Scientist: One glutamate stands out at this site, on a target helix and ringed by binder side chains. The target is a LAGLIDADG homing endonuclease domain-containing protein from Calditrichota, possibly just one domain of it, and the binder is a nanobody.

The target sequence is: MTQEQKLQKLIALLESYNIPVKSDRGNFRGGLVRYRDAYYFYMNRKLDVDAKIRLIEREFKNWPLESEEGQRVLQQLLEQPVS

The starting nanobody is: QVQLVETGGGLVQAGGSLRLSCAASGNISSFKLLGWYRQAPGKQRELVAAILAKGVTVYADSVQGRFTISRDNAKNAVYLQMNSLTPEDTAVYFCNAANPASPISGKSYNYWGQGTQVTVSS

Co-folded model of the target and the binder:
């Protein structure tokens, strides 16, 4: 699995938890943002793929997934080798 | 409330194929985490395959390239096509459908089937 593929699977996992992922420009790195009654995950467009992956992994560490099934999917993604 | 029923298990020789089906009693189109899990005797239940948002799939390393998960929202069903089976694939296979909660949204839903036995003989 390439790093780009890993990034796309991590994004899909966030979206499975009803957190839309947005890429945008600006003087910020990114992370989980609350706006009114919803959460959004923002990533600076300038981040490379590895930096985006680390940003998402950090957020999962700070926000425990509610379901054991989501945790198992996350663990599988973190353990898959780079091809 | 959604009930899940697995079918398609059975006895098959090594190298053979099976297709598991998971029929849901309710609408699964809104479920954003669907999966197949398996449990062999004396082992913990493990992820086999999952479908995430936008149809993105994840597979366990041991089944990658041999198994294919899919969904059919019109039929309220989830499938697992299993090819090139080995005795190490012998297990009870469980279907799972979940709507996990976000950090601020209220309710999560998580449903399991009762399982179907798959036995692969050498």
């Amino acid at each position: 699995m390439t790093q780009e593929q890993k990034l796309q699977k991590l994004i899909a996992l966030l979206e499975s938890y009803n957190i839309p992922v947005k890429s945008d420009r600006g003087n910020f790195r990114g992370g989980l943002v609350r706006y009114r009654d919803a959460y959004y995950f923002y990533m600076n467009r300038k981040l490379d793929v590895d930096a985006k992956i680390r940003l998402i992994e950090r957020e999962f560490k700070n926000w425990p997934l509610e379901s054991e099934e989501g945790q198992r999917v996350l663990q599988q993604l973190l353990e898959q080798p780079v091809s | 409330q959604v009930q899940l029923v697995e079918t398609g298990g059975g006895l098959v020789q090594a190298g053979g194929s099976l297709r598991l089906s998971c029929a849901a009693s309710g609408n699964i189109s809104s479920f954003k985490l669907l999966g197949w899990y398996r449990q062999a005797p004396g082992k913990q239940r493990e992820l086999v395959a999952a479908i995430l948002a936008k149809g993105v799939t994840v597979y366990a390393d041991s089944v990658q390239g041999r198994f294919t998960i899919s969904r059919d929202n019109a039929k309220n069903a989830v499938y697992l096509q299993m090819n090139s089976l080995t005795p190490e694939d012998t297990a009870v296979y469980f279907c799972n459908a979940a709507n996990p909660a976000s950090p601020i949204s209220g309710k999560s839903y998580n449903y399991w089937g009762q399982g179907t036995q798959v036995t692969v003989s050498s």

Colleague: That glutamate is Glu69, numbering each chain sequentially rather than by an antibody scheme. The nanobody's Leu33, Tyr37, Asn96, Asn110 and Trp112 surround it. CDR2 lies across target helices, and CDR3 reaches toward the target's Tyr39. Every structure and outcome here is computed, and none rests on a binding measurement.

Scientist: What happens to a candidate with Ala53Gly in CDR2 and Pro103Ile in CDR3?

Colleague: It comes out behind in the prediction. Gly53 keeps the backbone hydrogen bond to target Ser16 but loses alanine's packing on Glu15. Ile103 touches the target's Tyr39 and Trp63, as proline does, but not Ile19. Either loss could matter, and the starting design remains the baseline.

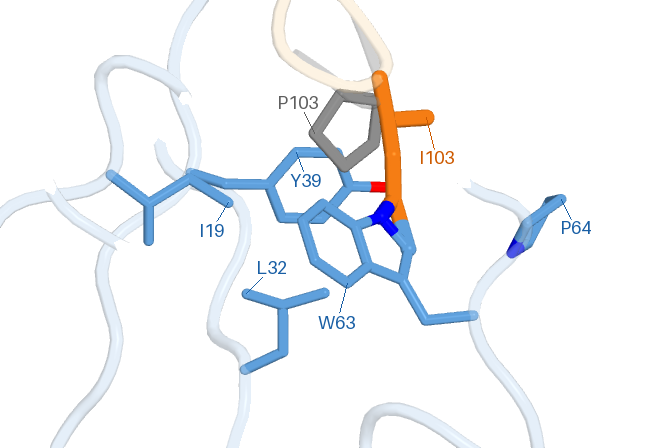
Pro103Ile near target Ile19, Tyr39 and Trp63, with the old side chain gray, the new one orange and target residues blue. Only one of the repeated predictions is pictured each time, with dashes for its possible hydrogen bonds; some don't hold up in repeat predictions, and the text doesn't count them.

Scientist: And Ala101Ser, in CDR3?

Colleague: Predicted binding is improved, so this becomes the baseline. Either side chain only grazes the target, around Tyr17. The binder's Ser102 gains packing on target Tyr39, while Pro103 loses it and Ile104 leaves target Arg34. The loop may settle differently, but the contacts offer no clear explanation.

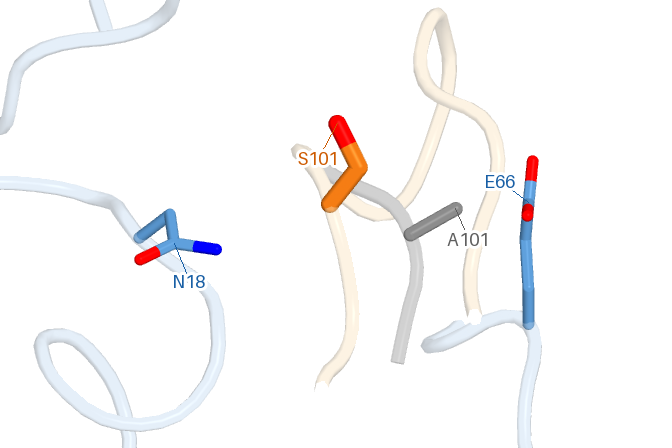
Ala101Ser with target Asn18 and Glu66.

Scientist: How about Ala53Lys with Tyr59Ala, both in CDR2?

Colleague: The modelled interaction gets much weaker. Lys53 rests against target Glu15 and Ser16 without forming a salt bridge. Ala59 retains the bond to target Gln80, which uses the backbone. A crowded lysine or the missing aromatic ring could be responsible, and the pair cannot tell us which.

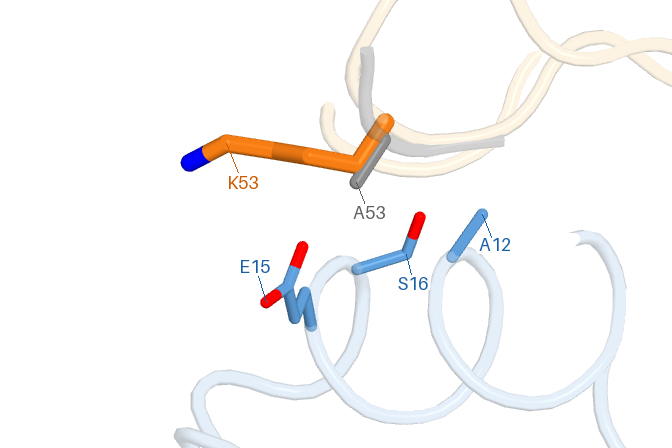
Ala53Lys with target Ala12, Glu15 and Ser16.

Scientist: What does Asn110Ser do in CDR3?

Colleague: It is superior by the score and is carried forward. Serine hydrogen-bonds to target Glu69, as asparagine does. The binder's Trp112 loses that glutamate, but Ala98 now packs against it, and Ser102 gains a backbone-to-backbone bond with target Tyr17. The benefit may come from this rearrangement.

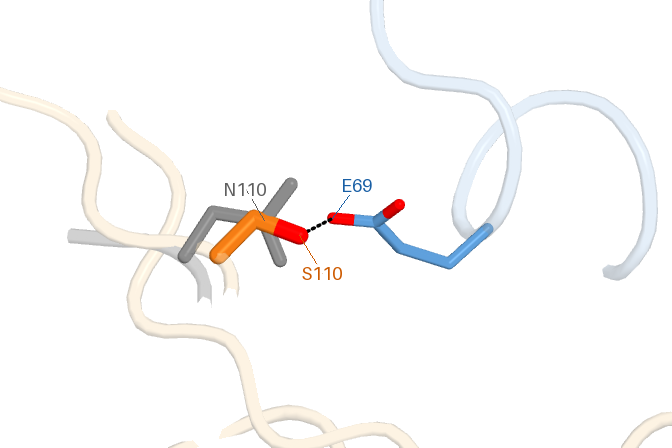
Asn110Ser with target Glu69.

Scientist: What about Ala98Tyr, in the same loop?

Colleague: That is expected to reduce affinity. Alanine simply sits against target Glu69, whereas tyrosine also packs on Ser67 and hydrogen-bonds to it. However, the binder's Leu33 and Tyr37 lose their packing on Glu69, which suggests the ring gains its contacts at its neighbours' expense.

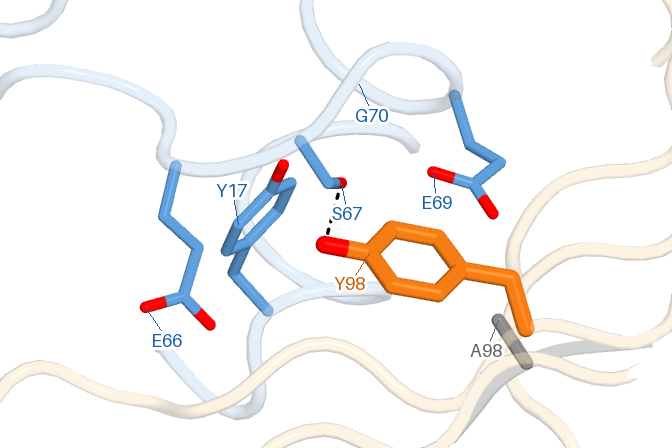
Ala98Tyr with target Glu66, Ser67, Glu69 and Gly70.

Scientist: Suppose Leu33His in CDR1 is combined with Asn99His in CDR3?

Colleague: The candidate is inferior by the score. His33 keeps leucine's contact with target Glu69 and adds packing and a hydrogen bond to Tyr17. His99 has no stable contact, where asparagine brushes target Asn18. The binder's Ala98 also leaves Glu69. A polar ring may suit position 33 less well than leucine, but neither mutation is isolated.

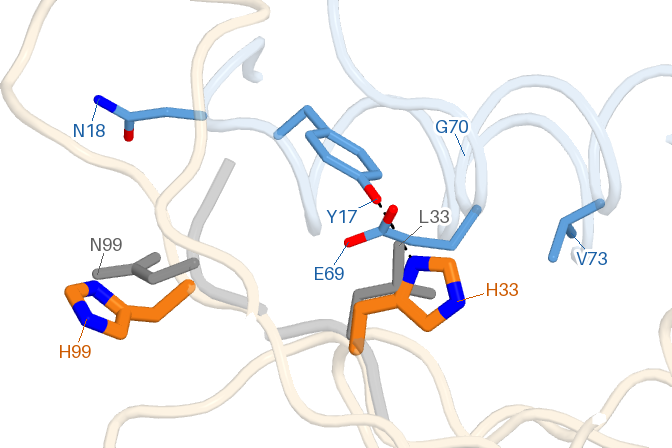
Leu33His and Asn99His with target Tyr17, Asn18, Glu69 and Val73.

Scientist: And Asn96Lys, in CDR3?

Colleague: Predicted binding is sharply reduced, even though packing on target Glu69 gives way to a salt bridge. The binder's Leu33 loses Glu69, Tyr37 loses target Arg72, and Arg45 loses a salt bridge to target Glu68. Fitting a long, charged side chain here probably costs more than the ion pair returns.

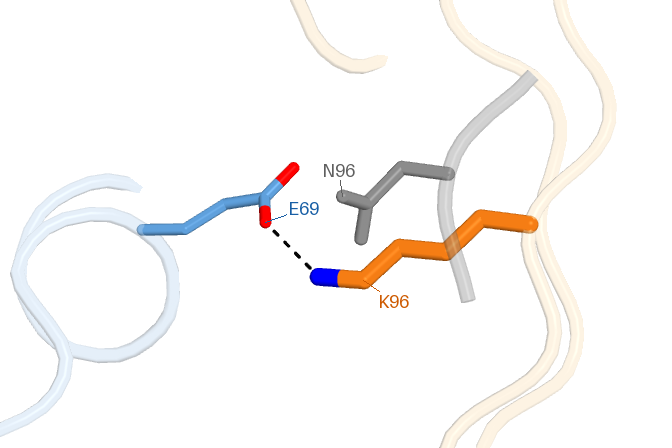
Asn96Lys with target Glu69.

Scientist: How does Ser101Glu fare in CDR3?

Colleague: It falls behind the baseline in the prediction. Like serine, glutamate only skims target Tyr17 and Asn18, so its charge finds no partner. Next door, the binder's Ser102 loses its backbone bond to Tyr17 and its packing on target Ile19, suggesting a less favorable loop position.

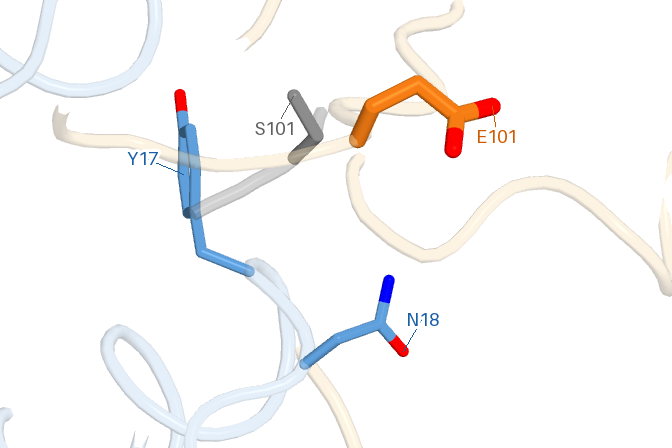
Ser101Glu with target Tyr17 and Asn18.

Scientist: What about Tyr59Val in CDR2 together with Ile104Val in CDR3?

Colleague: The modelled interaction gets weaker. Val59 preserves the backbone bond to target Gln80. Val104, a carbon shorter than isoleucine, still touches target Asp37 and Tyr39 but no longer Arg34 or Ala38. Reduced reach is a plausible cause, although losing the tyrosine may contribute too.

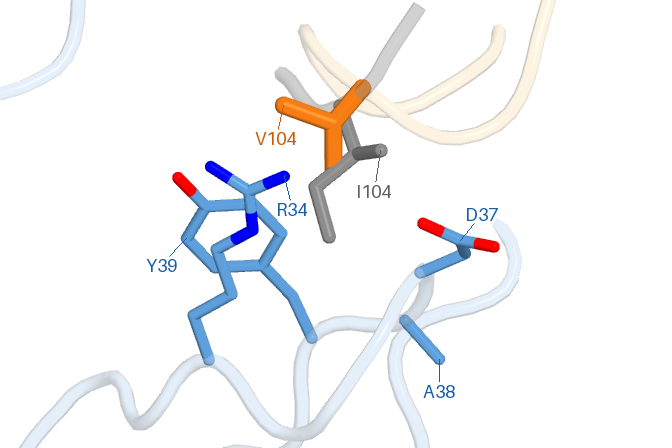
Ile104Val with target Arg34, Asp37, Ala38 and Tyr39.

Scientist: And Ala53Asp on its own, in CDR2?

Colleague: It comes out far behind in the prediction. The backbone bond to target Ser16 survives, but packing shifts from Glu15 to Ser16. Aspartate brings a negative charge close to Glu15, so repulsion probably adds to the difficulty of fitting a larger group against this helix.

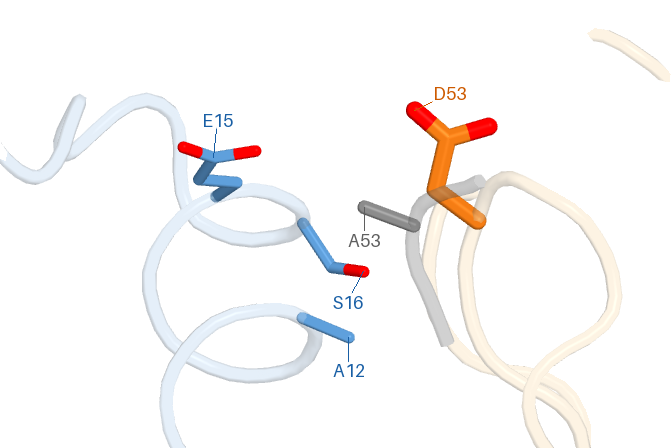
Ala53Asp with target Ala12, Glu15 and Ser16.

Scientist: What if Ala53Val is paired with Val58Thr in that loop?

Colleague: The pair is expected to reduce affinity. Val53 keeps alanine's contacts and adds packing on target Ala12 and Ser16. Thr58 trades packing on target Gln76 and Leu77 for a hydrogen bond to Gln76, while the binder's Asp61 loses its own bond there. Crowding at 53 or lost nonpolar contact at 58 could each explain it.

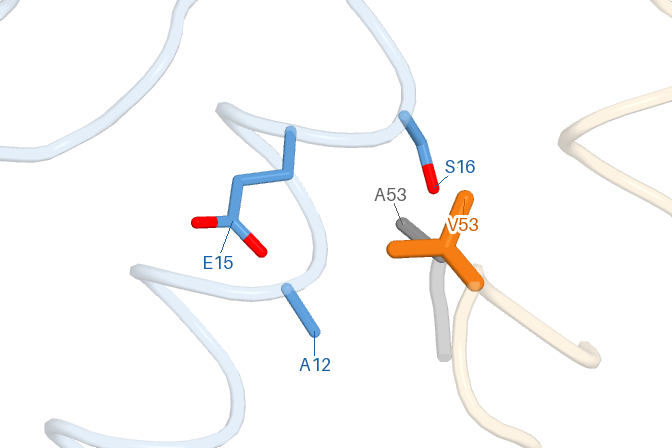
Ala53Val with target Ala12, Glu15 and Ser16.

Scientist: What does Ser110Arg do in CDR3?

Colleague: Predicted binding is essentially unchanged, and the baseline keeps serine. Arginine replaces the hydrogen bond to target Glu69 with a salt bridge and packs on Ser67 and Glu69. There is evidently room for it, but shedding water and ordering a flexible side chain may cancel the attraction.

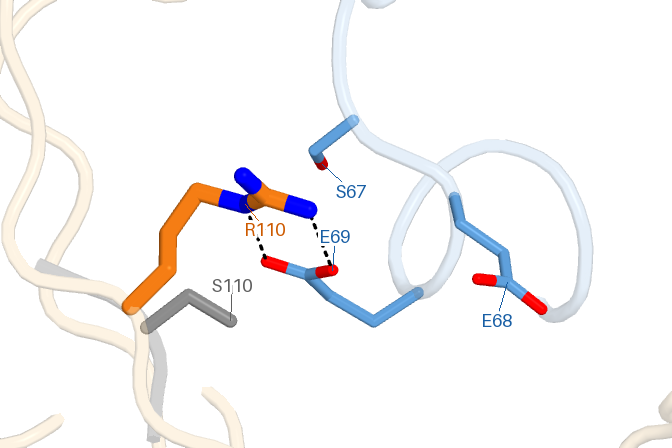
Ser110Arg with target Ser67, Glu68 and Glu69.

Scientist: How about Ala53Ser, in CDR2?

Colleague: It is inferior by the score. Serine keeps the backbone bond to target Ser16 and the packing on Glu15, and also touches Ala12. Its hydroxyl gains no hydrogen bond to the target, so it may be an unsatisfied polar group where a methyl fits well. In CDR3, backbone bonds to target Tyr17 and Asn18 also disappear.

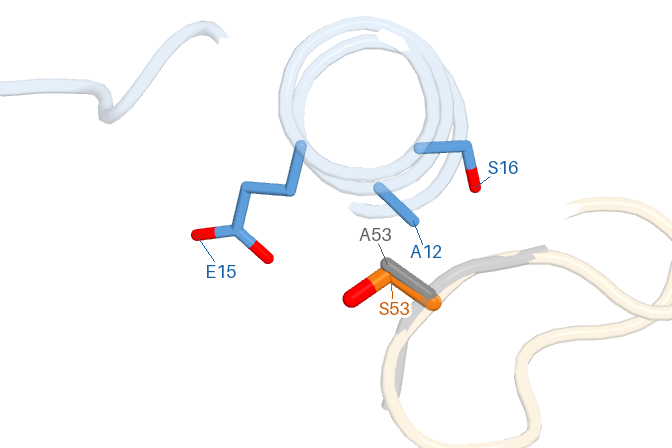
Ala53Ser with target Ala12, Glu15 and Ser16.

Scientist: And Pro103Met, in CDR3?

Colleague: The candidate is about level in the prediction, so proline stays. Methionine packs on target Asp37 instead of Tyr39 and Trp63, with contacts changing elsewhere too. This part of the loop seems able to lie in more than one way, without depending on proline's aromatic partners.

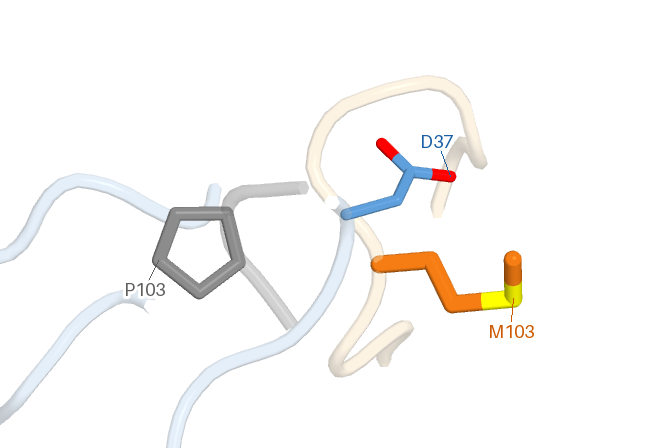
Pro103Met with target Asp37, the old binder laid onto the new pose.

Scientist: What happens with Leu33Pro in CDR1?

Colleague: The modelled interaction becomes far weaker. Proline touches target Tyr17 instead of Glu69, and the adjacent binder residue, Lys32, loses its hydrogen bonds to target Ser16 and Asn18. Proline restricts the backbone and has no amide hydrogen, so it probably distorts the stretch that positions Lys32.

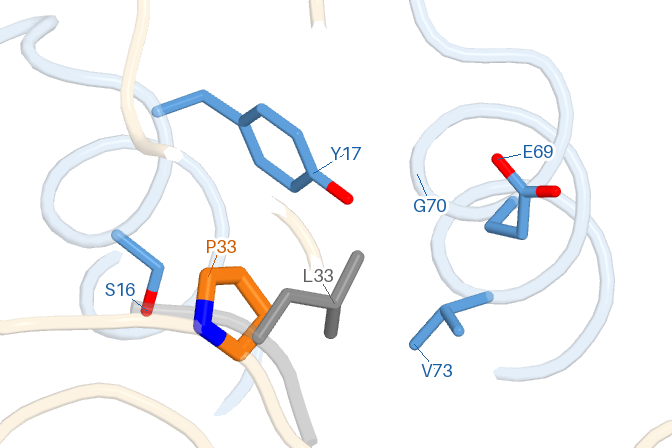
Leu33Pro with target Ser16, Tyr17, Glu69 and Val73.

Scientist: And Leu52Trp, in CDR2?

Colleague: It ranks far behind in the prediction. Leucine nestles against target Ala12, Leu13 and Val73, a nonpolar patch spanning two helices. With tryptophan, no reliable binding arrangement emerges, so its contacts are uncertain. The ring is probably too large for that space.

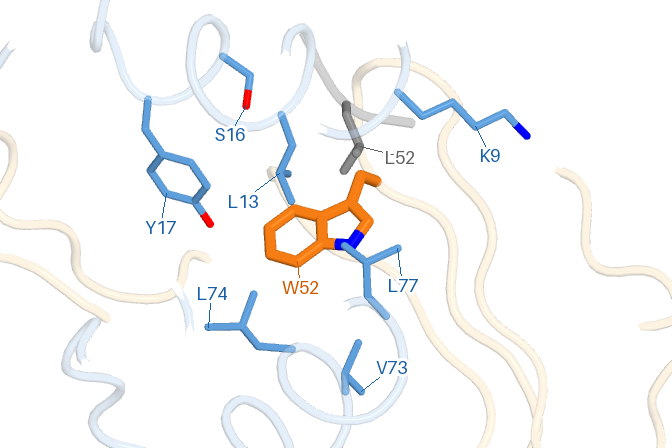
Leu52Trp with target Leu13, Ser16, Tyr17, Val73 and Leu77.

Scientist: What about Ser101Ala with Pro103Ser, both in CDR3?

Colleague: Together they are expected to enhance affinity, and both are kept. Position 101 goes from glancing contacts to packing on target Glu66, with a backbone-to-backbone bond. Ser103 leaves proline's partners, target Tyr39 and Trp63, to pack on Asp37 and hydrogen-bond to it. Removing proline may let the loop settle against these acidic residues, though neither mutation can take the credit alone.

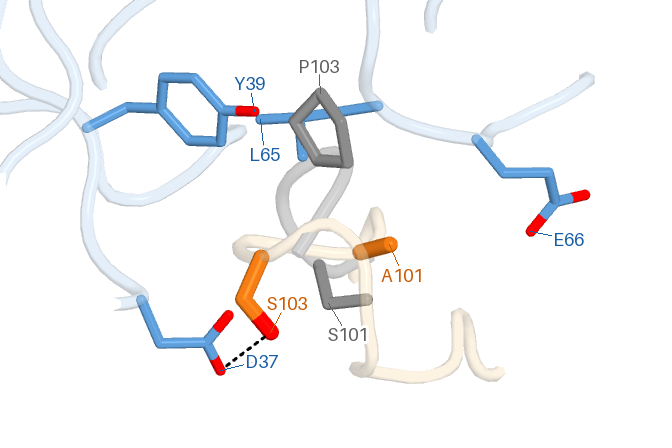
Pro103Ser and Ser101Ala with target Asp37, Tyr39 and Glu66, the old binder laid onto the new pose.

Scientist: Which design is best overall?

Colleague: That one. It comes out far ahead of the start in the prediction, with a confidently modelled interface. Position 101 is back to alanine, so only Pro103Ser and Asn110Ser distinguish it from the starting nanobody.

Its sequence is: QVQLVETGGGLVQAGGSLRLSCAASGNISSFKLLGWYRQAPGKQRELVAAILAKGVTVYADSVQGRFTISRDNAKNAVYLQMNSLTPEDTAVYFCNAANPASSISGKSYSYWGQGTQVTVSS

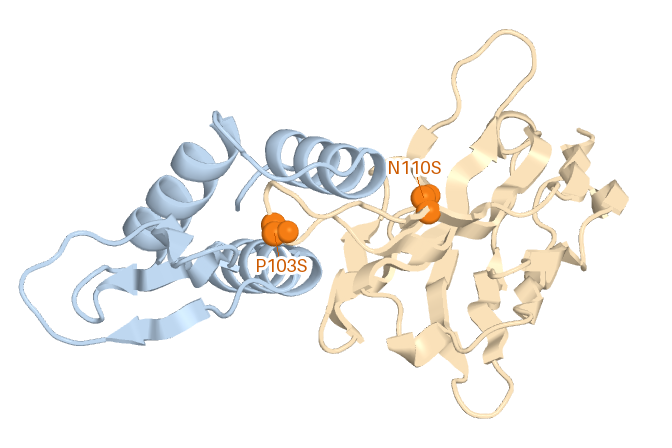
The final complex, with the target pale blue, the binder pale orange and side chains that differ from the start as orange spheres.

Scientist: So what does this target want from a binder?

Colleague: Against its helices, the predictions favor a close, largely nonpolar fit: binder Leu52 on target Ala12, Leu13 and Val73, and Ala53 beside Glu15. The binder's Val58 packs on target Val73, Gln76 and Leu77, and Lys54 pairs with Glu15, though neither is varied alone. Leucine at 33 appears to help Lys32 keep its backbone bond to target Ser16.

Around target Glu69, they favor binder Asn96 and Ser110 as hydrogen-bond partners, with a small Ala98 alongside. Further along CDR3, they favor Ala101 combined with Ser103, meeting target Glu66 and Asp37, and more tentatively Ile104 against target Arg34 and Tyr39.

They disfavor bulky rings at binder positions 52 and 98, proline at 33, glutamate at 101 and departures from alanine at 53, especially aspartate. Positive charge aimed at target Glu69 brings no predicted gain: arginine at 110 is merely tolerated, and lysine at 96 is best avoided.